Mutating a nanobody against a DUF5615 domain-containing protein

The target was a bacterial DUF5615 domain-containing protein, possibly just one domain of it: MQLLFDHNLSHCLMKTLADTYPSSNHLYLMKLDQVSDNIVWEIAKKQNYIIVTKDSDFNELLMIRGFPPKVIWIRSGNCSTKTIETLLRKNYEVIRSFAKDKSIGLLALC

The starting nanobody, numbered sequentially rather than by an antibody scheme, was: EVQLVESGGGLVQAGGSLRLSCVASGITIGDTVMAWYRQPPGNERDWVATIFLDFTEPADSVKGRFTVSRDNAKNTLYLQMNSLEPEDTATYYCWDSENAIWGQGTLVTVSS

This is the structural model for those sequences.
């Protein structure tokens, strides 16, 4: 499974999580930070990414279009990048099971 | 060796048209995200357009005037530029997401 981090999450997460999520990428590094959510959605669908985001825009696309791609929604108020890193590490098995589940397209983490 | 080579730049009158080409070697471009950027004199590189499969998106500043396309048989990315304005003067670069590489650029000069 591979994660695609939204631009409102630090791209440093790719480096710090490389041991746990080695195939993951970030919208900034792919130069997708200026394109519409619509084209990002289609890239994630075709290239088998799970979108990781802090906001609701991709949640709305998921509700309208269905999965794939799946969305991990980080429900954090004042979370640091280190807190987000810890959350993703702690929930690795949950995320792995979520990735394989054919009936669930949204995972909320907090 | 992965390489992107842009061509087709030159001097053109305002209102004119120009087509840029970006020939890829060492990769197959059919499934990769590719983009055009431009660097006006003395400025940073600005996003122009992105293509992925049949999905394209131009930047707002060029929407309706520029069209990005791809010919997979020729392994070539294109930028069709119509209704050119002096503000379009820049060095134009293609970019490949998979290898995170740029071409060397092709200069476009639009005179009034």
């Amino acid at each position: 499974m591979q994660l695609l981090f939204d631009h409102n999450l630090s791209h440093c997460l790719m480096k710090t999580l490389a041991d746990t999520y080695p195939s993951s990428n970030h919208l900034y590094l792919m130069k997708l930070d200026q394109v519409s959510d619509n084209i990002v959605w289609e890239i994630a669908k075709k290239q088998n990414y799970i979108i990781v985001t802090k906001d609701s825009d991709f949640n709305e696309l998921l509700m309208i279009r269905g999965f794939p791609p799946k969305v991990i929604w980080i429900r954090s108020g004042n979370c640091s990048t280190k807190t987000i890193e810890t959350l993703l590490r702690k929930n690795y098995e949950v995320i792995r099971s979520f990735a394989k589940d054919k009936s669930i397209g949204l995972l909320a983490l907090c | 060796e992965v390489q992107l080579v842009e061509s087709g730049g030159g001097l053109v009158q305002a209102g004119g048209s120009l087509r840029l080409s970006c020939v890829a070697s060492g990769i197959t471009i059919g499934d990769t995200v590719m983009a055009w950027y431009r660097q006006p004199p003395g400025n940073e590189r600005d996003w122009v357009a992105t293509i992925f499969l049949d999905f394209t998106e131009p930047a707002d500043s060029v929407k309706g005037r520029f069209t990005v396309s791809r010919d997979n048989a020729k392994n070539t990315l294109y930028l069709q530029m119509n209704s050119l304005e002096p503000e379009d003067t820049a060095t134009y670069y293609c970019w490949d997401s998979e290898n995170a590489i740029w071409g060397q650029g092709t200069l476009v000069t639009v005179s009034s």

All structures and effects on binding described here were computed, not measured.

The first candidate carried W95->Y in CDR3 and was a poorer predicted binder than the starting design. Like tryptophan, tyrosine lay against target K31, and the nanobody's Y37, S97 and E98 even gained hydrogen bonds. The contacts did not explain the decline, and W95 stayed.

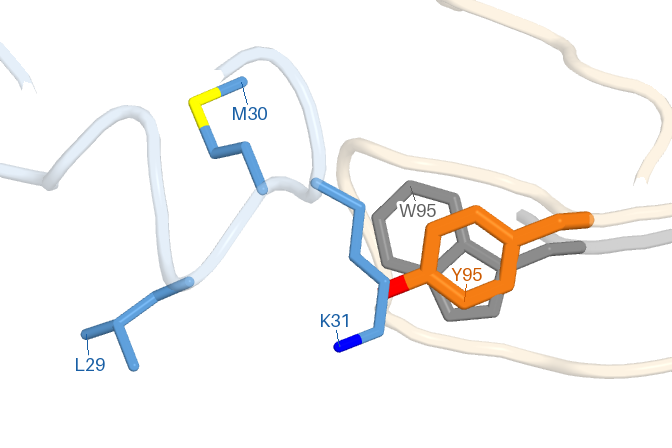
W95->Y near target L29, M30 and K31, with the old side chain gray, the new one orange and target residues blue. Each close-up shows one of several predicted models, with close polar atoms joined by dashes; a bond that most other predictions lack is treated as absent in the text.

With V33->I in CDR1 and F55->L in CDR2, computed binding went up. The longer isoleucine kept target I43 and also reached L32. Leucine held on to target E42 but gave up I39, while the nanobody's F52 lost its own contact with E42. Neither mutation could be credited alone, and the double mutant became the parent, the design on which further mutations were made.

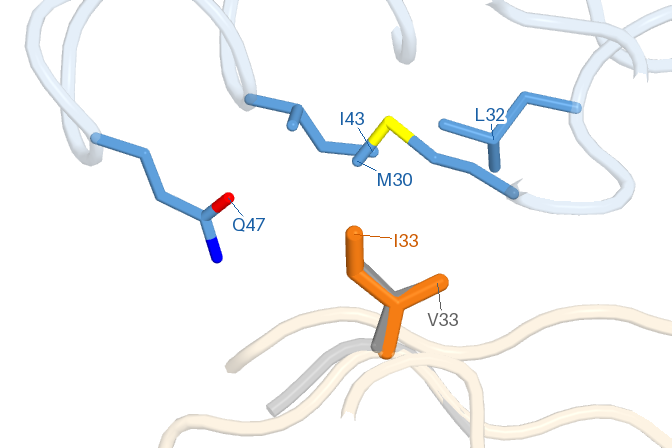
V33->I beside target M30, L32, I43 and Q47.

E57->F in CDR2 made the nanobody far less likely to bind, by the model. Glutamate had touched target V35, S36 and I39, hydrogen bonding to both the backbone and side chain of S36. The mutant could not be placed reliably on the target, plausibly because a bulky phenyl ring can make neither bond.

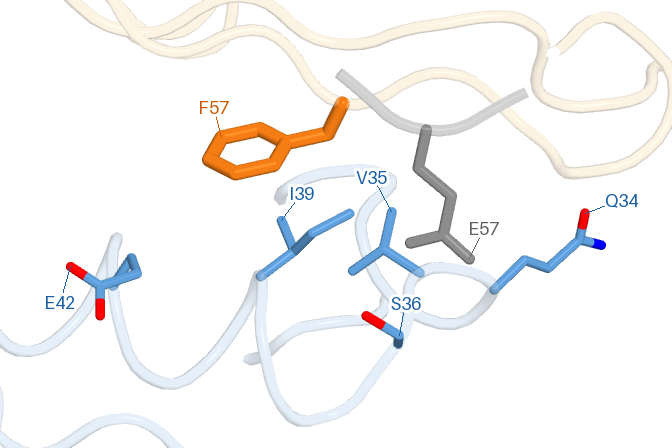
E57->F with target Q34, V35, S36, I39 and E42.

The next candidate, I33->A in CDR1, was predicted to bind more tightly and became the parent. Alanine kept target I43 and let go of L32. Elsewhere, nanobody F52 regained target E42, W95 formed a hydrogen bond to the backbone of target M30, and S97 settled against that methionine. The smaller side chain may have let the neighboring loops sit closer.

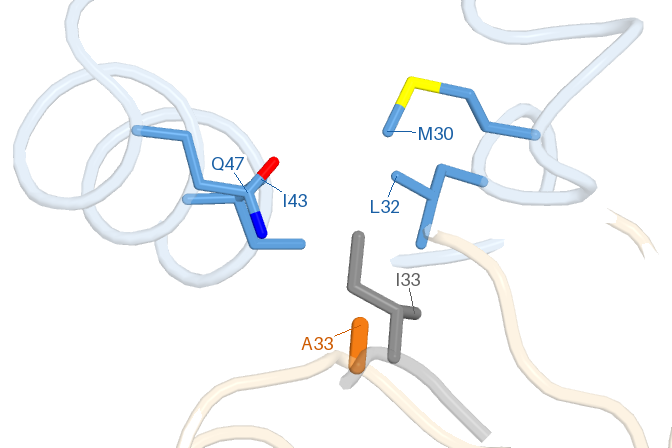
I33->A beside target M30, L32, I43 and Q47.

S97->G in CDR3 was inferior by the score. Serine had rested on target M30 and hydrogen bonded to its backbone. Glycine made no lasting contact, and nanobody W95 stopped packing against M30 too. Removing the side chain probably left a gap or loosened the loop.

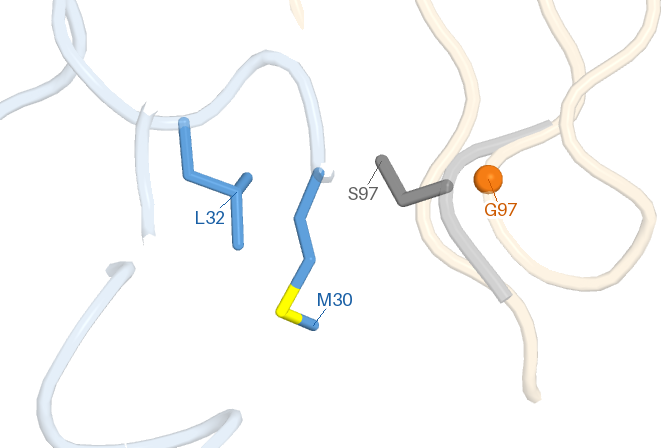
S97->G near target M30 and L32.

At the same position, S97->A left computed binding about level. Alanine lost the hydrogen bond but still touched target M30, and nanobody Y37 gained a bond to the backbone of target K31. Set beside glycine, this suggested that a small side chain mattered more than the hydroxyl. The parent kept its serine.

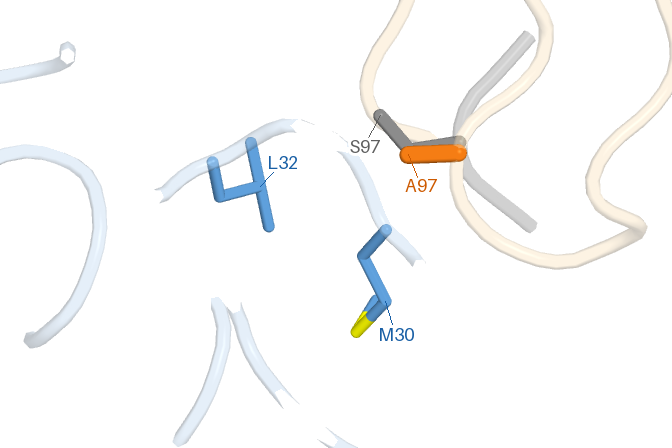
S97->A near target M30 and L32.

Combining A33->K in CDR1 with F52->V in CDR2 gave a much poorer predicted binder. In the parent, both positions touched target I43, and F52 also spanned E42 and K46. No dependable complex emerged for the mutant. A long, charged lysine beside a hydrophobic patch could have been responsible, as could the loss of the ring.

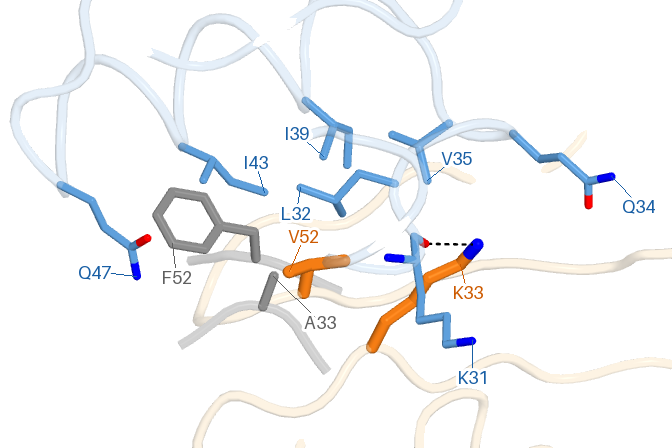
A33->K and F52->V among target L32, V35, I39, I43 and Q47.

F52->W with L55->Y, both in CDR2, sent computed binding sharply down. Tryptophan still met target E42, I43 and K46, and tyrosine met I39 and E42, as the parent's leucine did. Only the contact between nanobody A33 and target I43 disappeared. The larger rings may have fitted less comfortably, but the contacts hardly accounted for so large a drop.

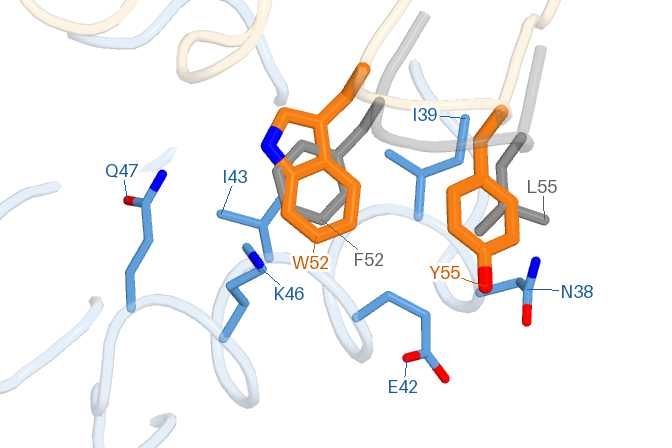
F52->W and L55->Y along target N38, I39, E42, I43, K46 and Q47.

E98->F in CDR3 was superior by the score. Glutamate had only grazed target Q47, whereas phenylalanine lay against M30, I43 and Q47. Methionine and isoleucine offer a nonpolar surface, which probably suited a ring better than a carboxylate. Nanobody Y37 also gained a hydrogen bond to the target K31 backbone and S97 reached target L32, although A33 left target I43. This candidate became the parent.

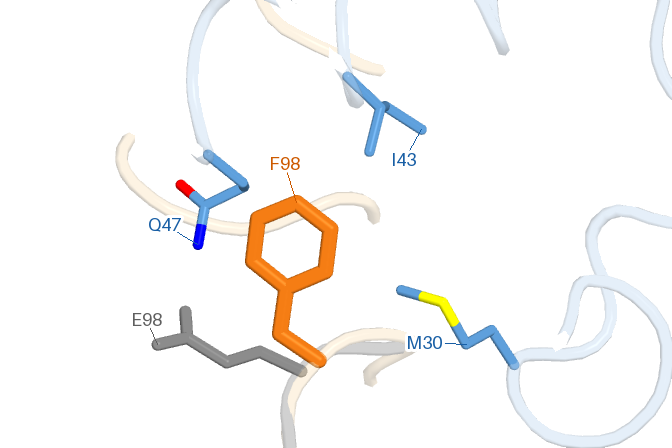
E98->F with target M30, I43 and Q47.

The candidate with S97->Q in CDR3 was predicted to bind far more weakly. Glutamine preserved the bond to the target M30 backbone and the contact with L32, but no longer packed against M30. Nanobody W95 lost its hold on that methionine entirely, and T50 shifted from target V35 to I39. Despite some new contacts elsewhere, the longer side chain seemed to unseat its neighbors.

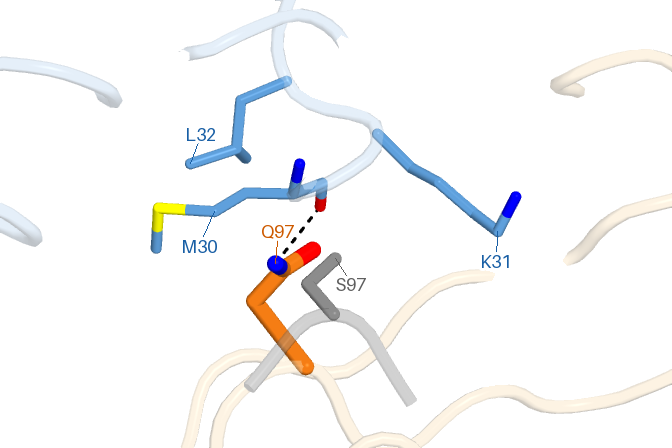
S97->Q beside target M30, K31 and L32.

F98->L in CDR3 was less likely to bind, by the model. Leucine lost target M30 and I43 and merely brushed Q47, and a new hydrogen bond from the nanobody's D31 backbone to Q47 did not compensate. Hydrophobicity alone was apparently insufficient without the ring's reach and breadth.

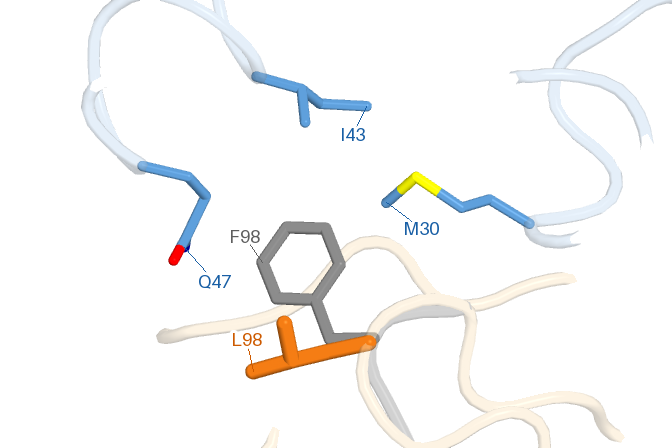
F98->L with target M30, I43 and Q47.

Pairing D31->S in CDR1 with F52->L in CDR2 proved greatly inferior by the score. Position 31 remained peripheral, skimming target Q47 and now K46, while leucine kept target E42 and I43 but fell short of K46. The lost aromatic packing seemed the likelier cause, though the mutations were not tested separately.

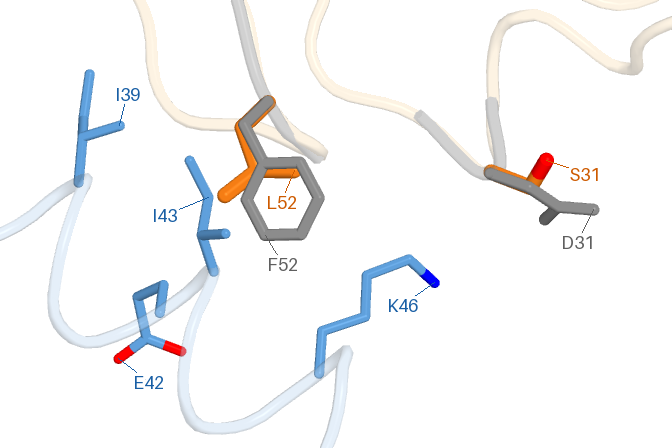
D31->S and F52->L with target I39, E42, I43 and K46.

When E57->Q in CDR2 was joined by W95->E in CDR3, computed binding fell steeply. Glutamine kept the bond to the target S36 backbone but not the one to its hydroxyl. Tryptophan had covered target M30 and K31, whereas glutamate scarcely reached K31, despite their opposite charges. Nanobody Y37 and S97 also lost their bonds to the target backbone. Either mutation could have contributed.

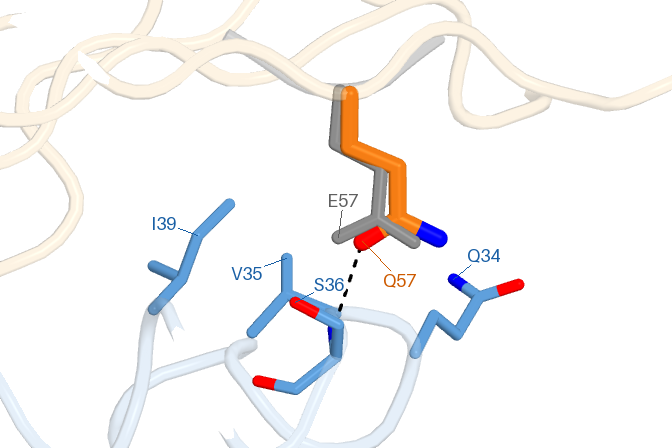
E57->Q near target Q34, V35, S36 and I39.

S97->F in CDR3 produced a far poorer predicted binder. The ring touched target K31 and L32 instead of M30 and L32, and serine's hydrogen bond was gone. Nanobody W95 and F98 both came off M30 as well. As with glutamine, bulk here appeared to pry the loop away from the methionine.

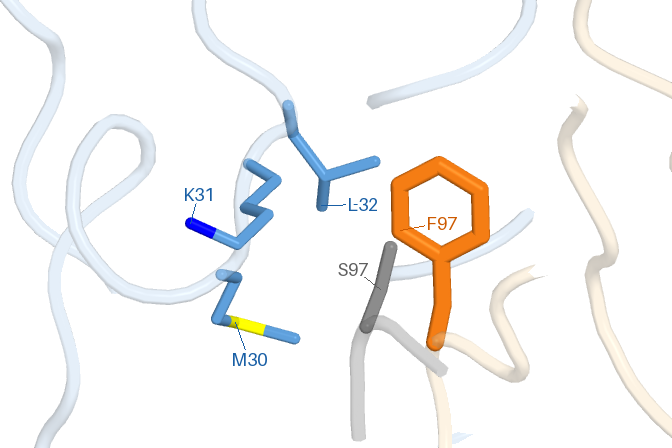
S97->F beside target M30, K31 and L32.

Another candidate combined S97->F with T56->D in CDR2 and was much less likely to bind than the parent, by the model. Aspartate lost threonine's glancing contact with target I39. Phenylalanine reached target K31, L32 and I43, but both it and nanobody F98 missed M30. Since S97->F had fared badly alone, the effect of T56->D remained unclear.

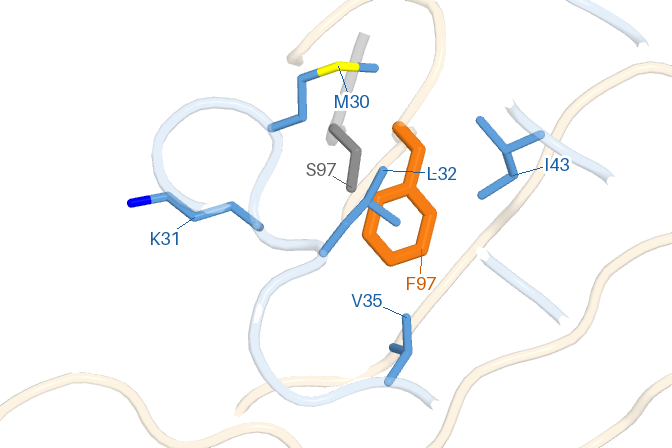
S97->F in the double mutant, with target M30, K31, L32, V35 and I43.

E57->D in CDR2 was about equal to the parent by the score and was not carried forward. The shorter acid kept the hydrogen bond to the target S36 backbone, lost the one to its side chain, and exchanged packing against V35 and S36 for I39. An acid that reached the backbone therefore seemed sufficient.

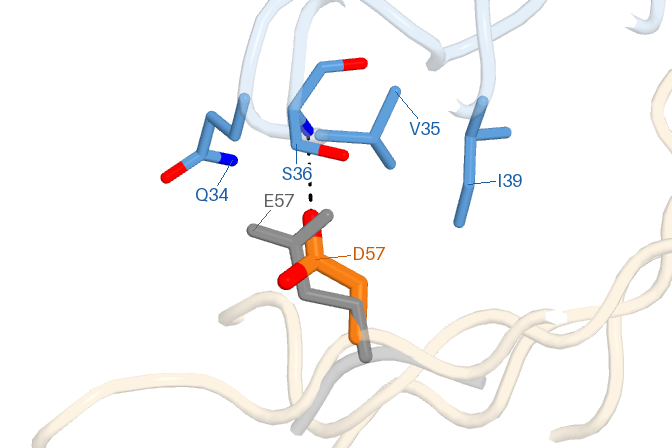
E57->D near target Q34, V35, S36 and I39.

With E57->P in CDR2 and S97->R in CDR3, the nanobody was predicted to bind much more weakly. The original residues had hydrogen bonded to target S36 and M30, respectively, but the mutant's placement was too uncertain to read contacts from. Proline lacks the carboxylate and arginine is far larger than serine, so both were plausible causes.

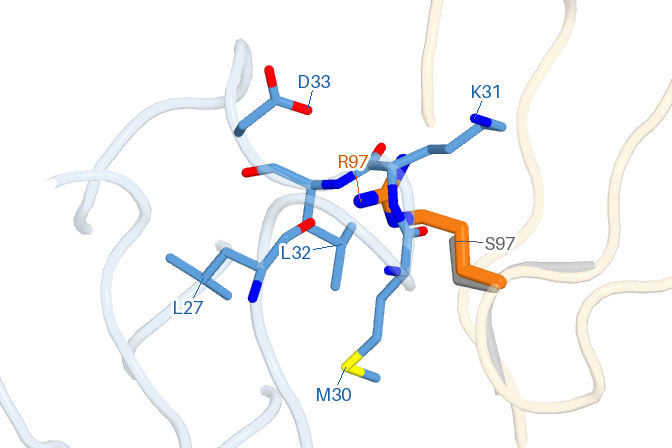
S97->R, with the variant laid onto the parent's pose, near target L27, M30, K31, L32 and D33.

I29->V in CDR1 left computed binding essentially unchanged. Neither residue made a persistent contact with the target, so trimming a methyl group presumably mattered little, and the parent was retained.

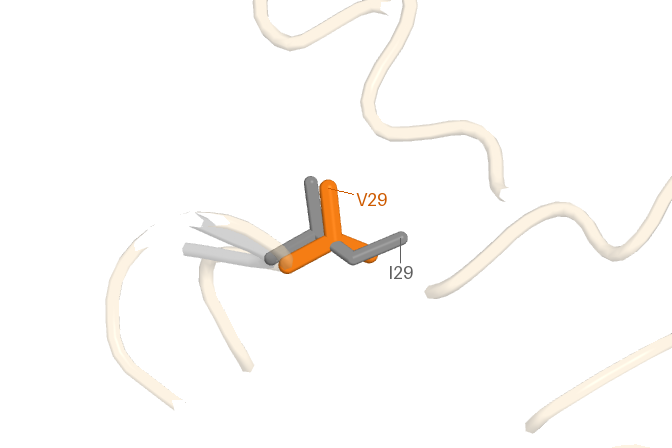
I29->V, with no target residue close enough to be drawn.

The best design overall was the E98->F candidate, a far better predicted binder than the start, from which it differed by V33->A, F55->L and E98->F. Its sequence was: EVQLVESGGGLVQAGGSLRLSCVASGITIGDTAMAWYRQPPGNERDWVATIFLDLTEPADSVKGRFTVSRDNAKNTLYLQMNSLEPEDTATYYCWDSFNAIWGQGTLVTVSS

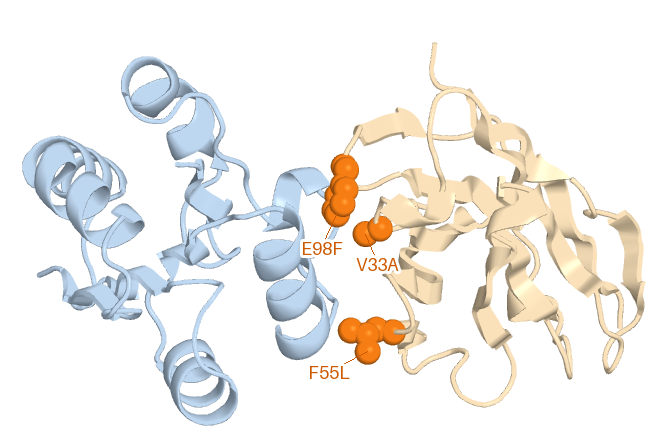
The final complex, with the target pale blue, the nanobody pale orange and the side chains that differ from the start as orange spheres.

In this confidently modelled complex, the predictions favored aromatic side chains against the target's helices: F52 on target E42, I43 and K46, and F98 on target M30, I43 and Q47, with L55 covering target I39 and E42. Around target M30, K31 and L32, they favored W95 and a small residue at 97, serine or alanine, supported by framework Y37 and W102. Along target Q34 to S36, nanobody W47 and T50 supplied packing, and either acid at 57 bonded to the S36 backbone. At nanobody position 33, alanine was preferred to isoleucine, even though it ended up without a steady contact.

The predictions disfavored glycine or bulk at 97, phenylalanine at 57, tyrosine at 95 and leucine at 98. Every candidate that replaced F52 also fared much worse, although each carried a second mutation. Above all, they favored a CDR3 that stayed seated on target M30, with two aromatic residues flanking a small one.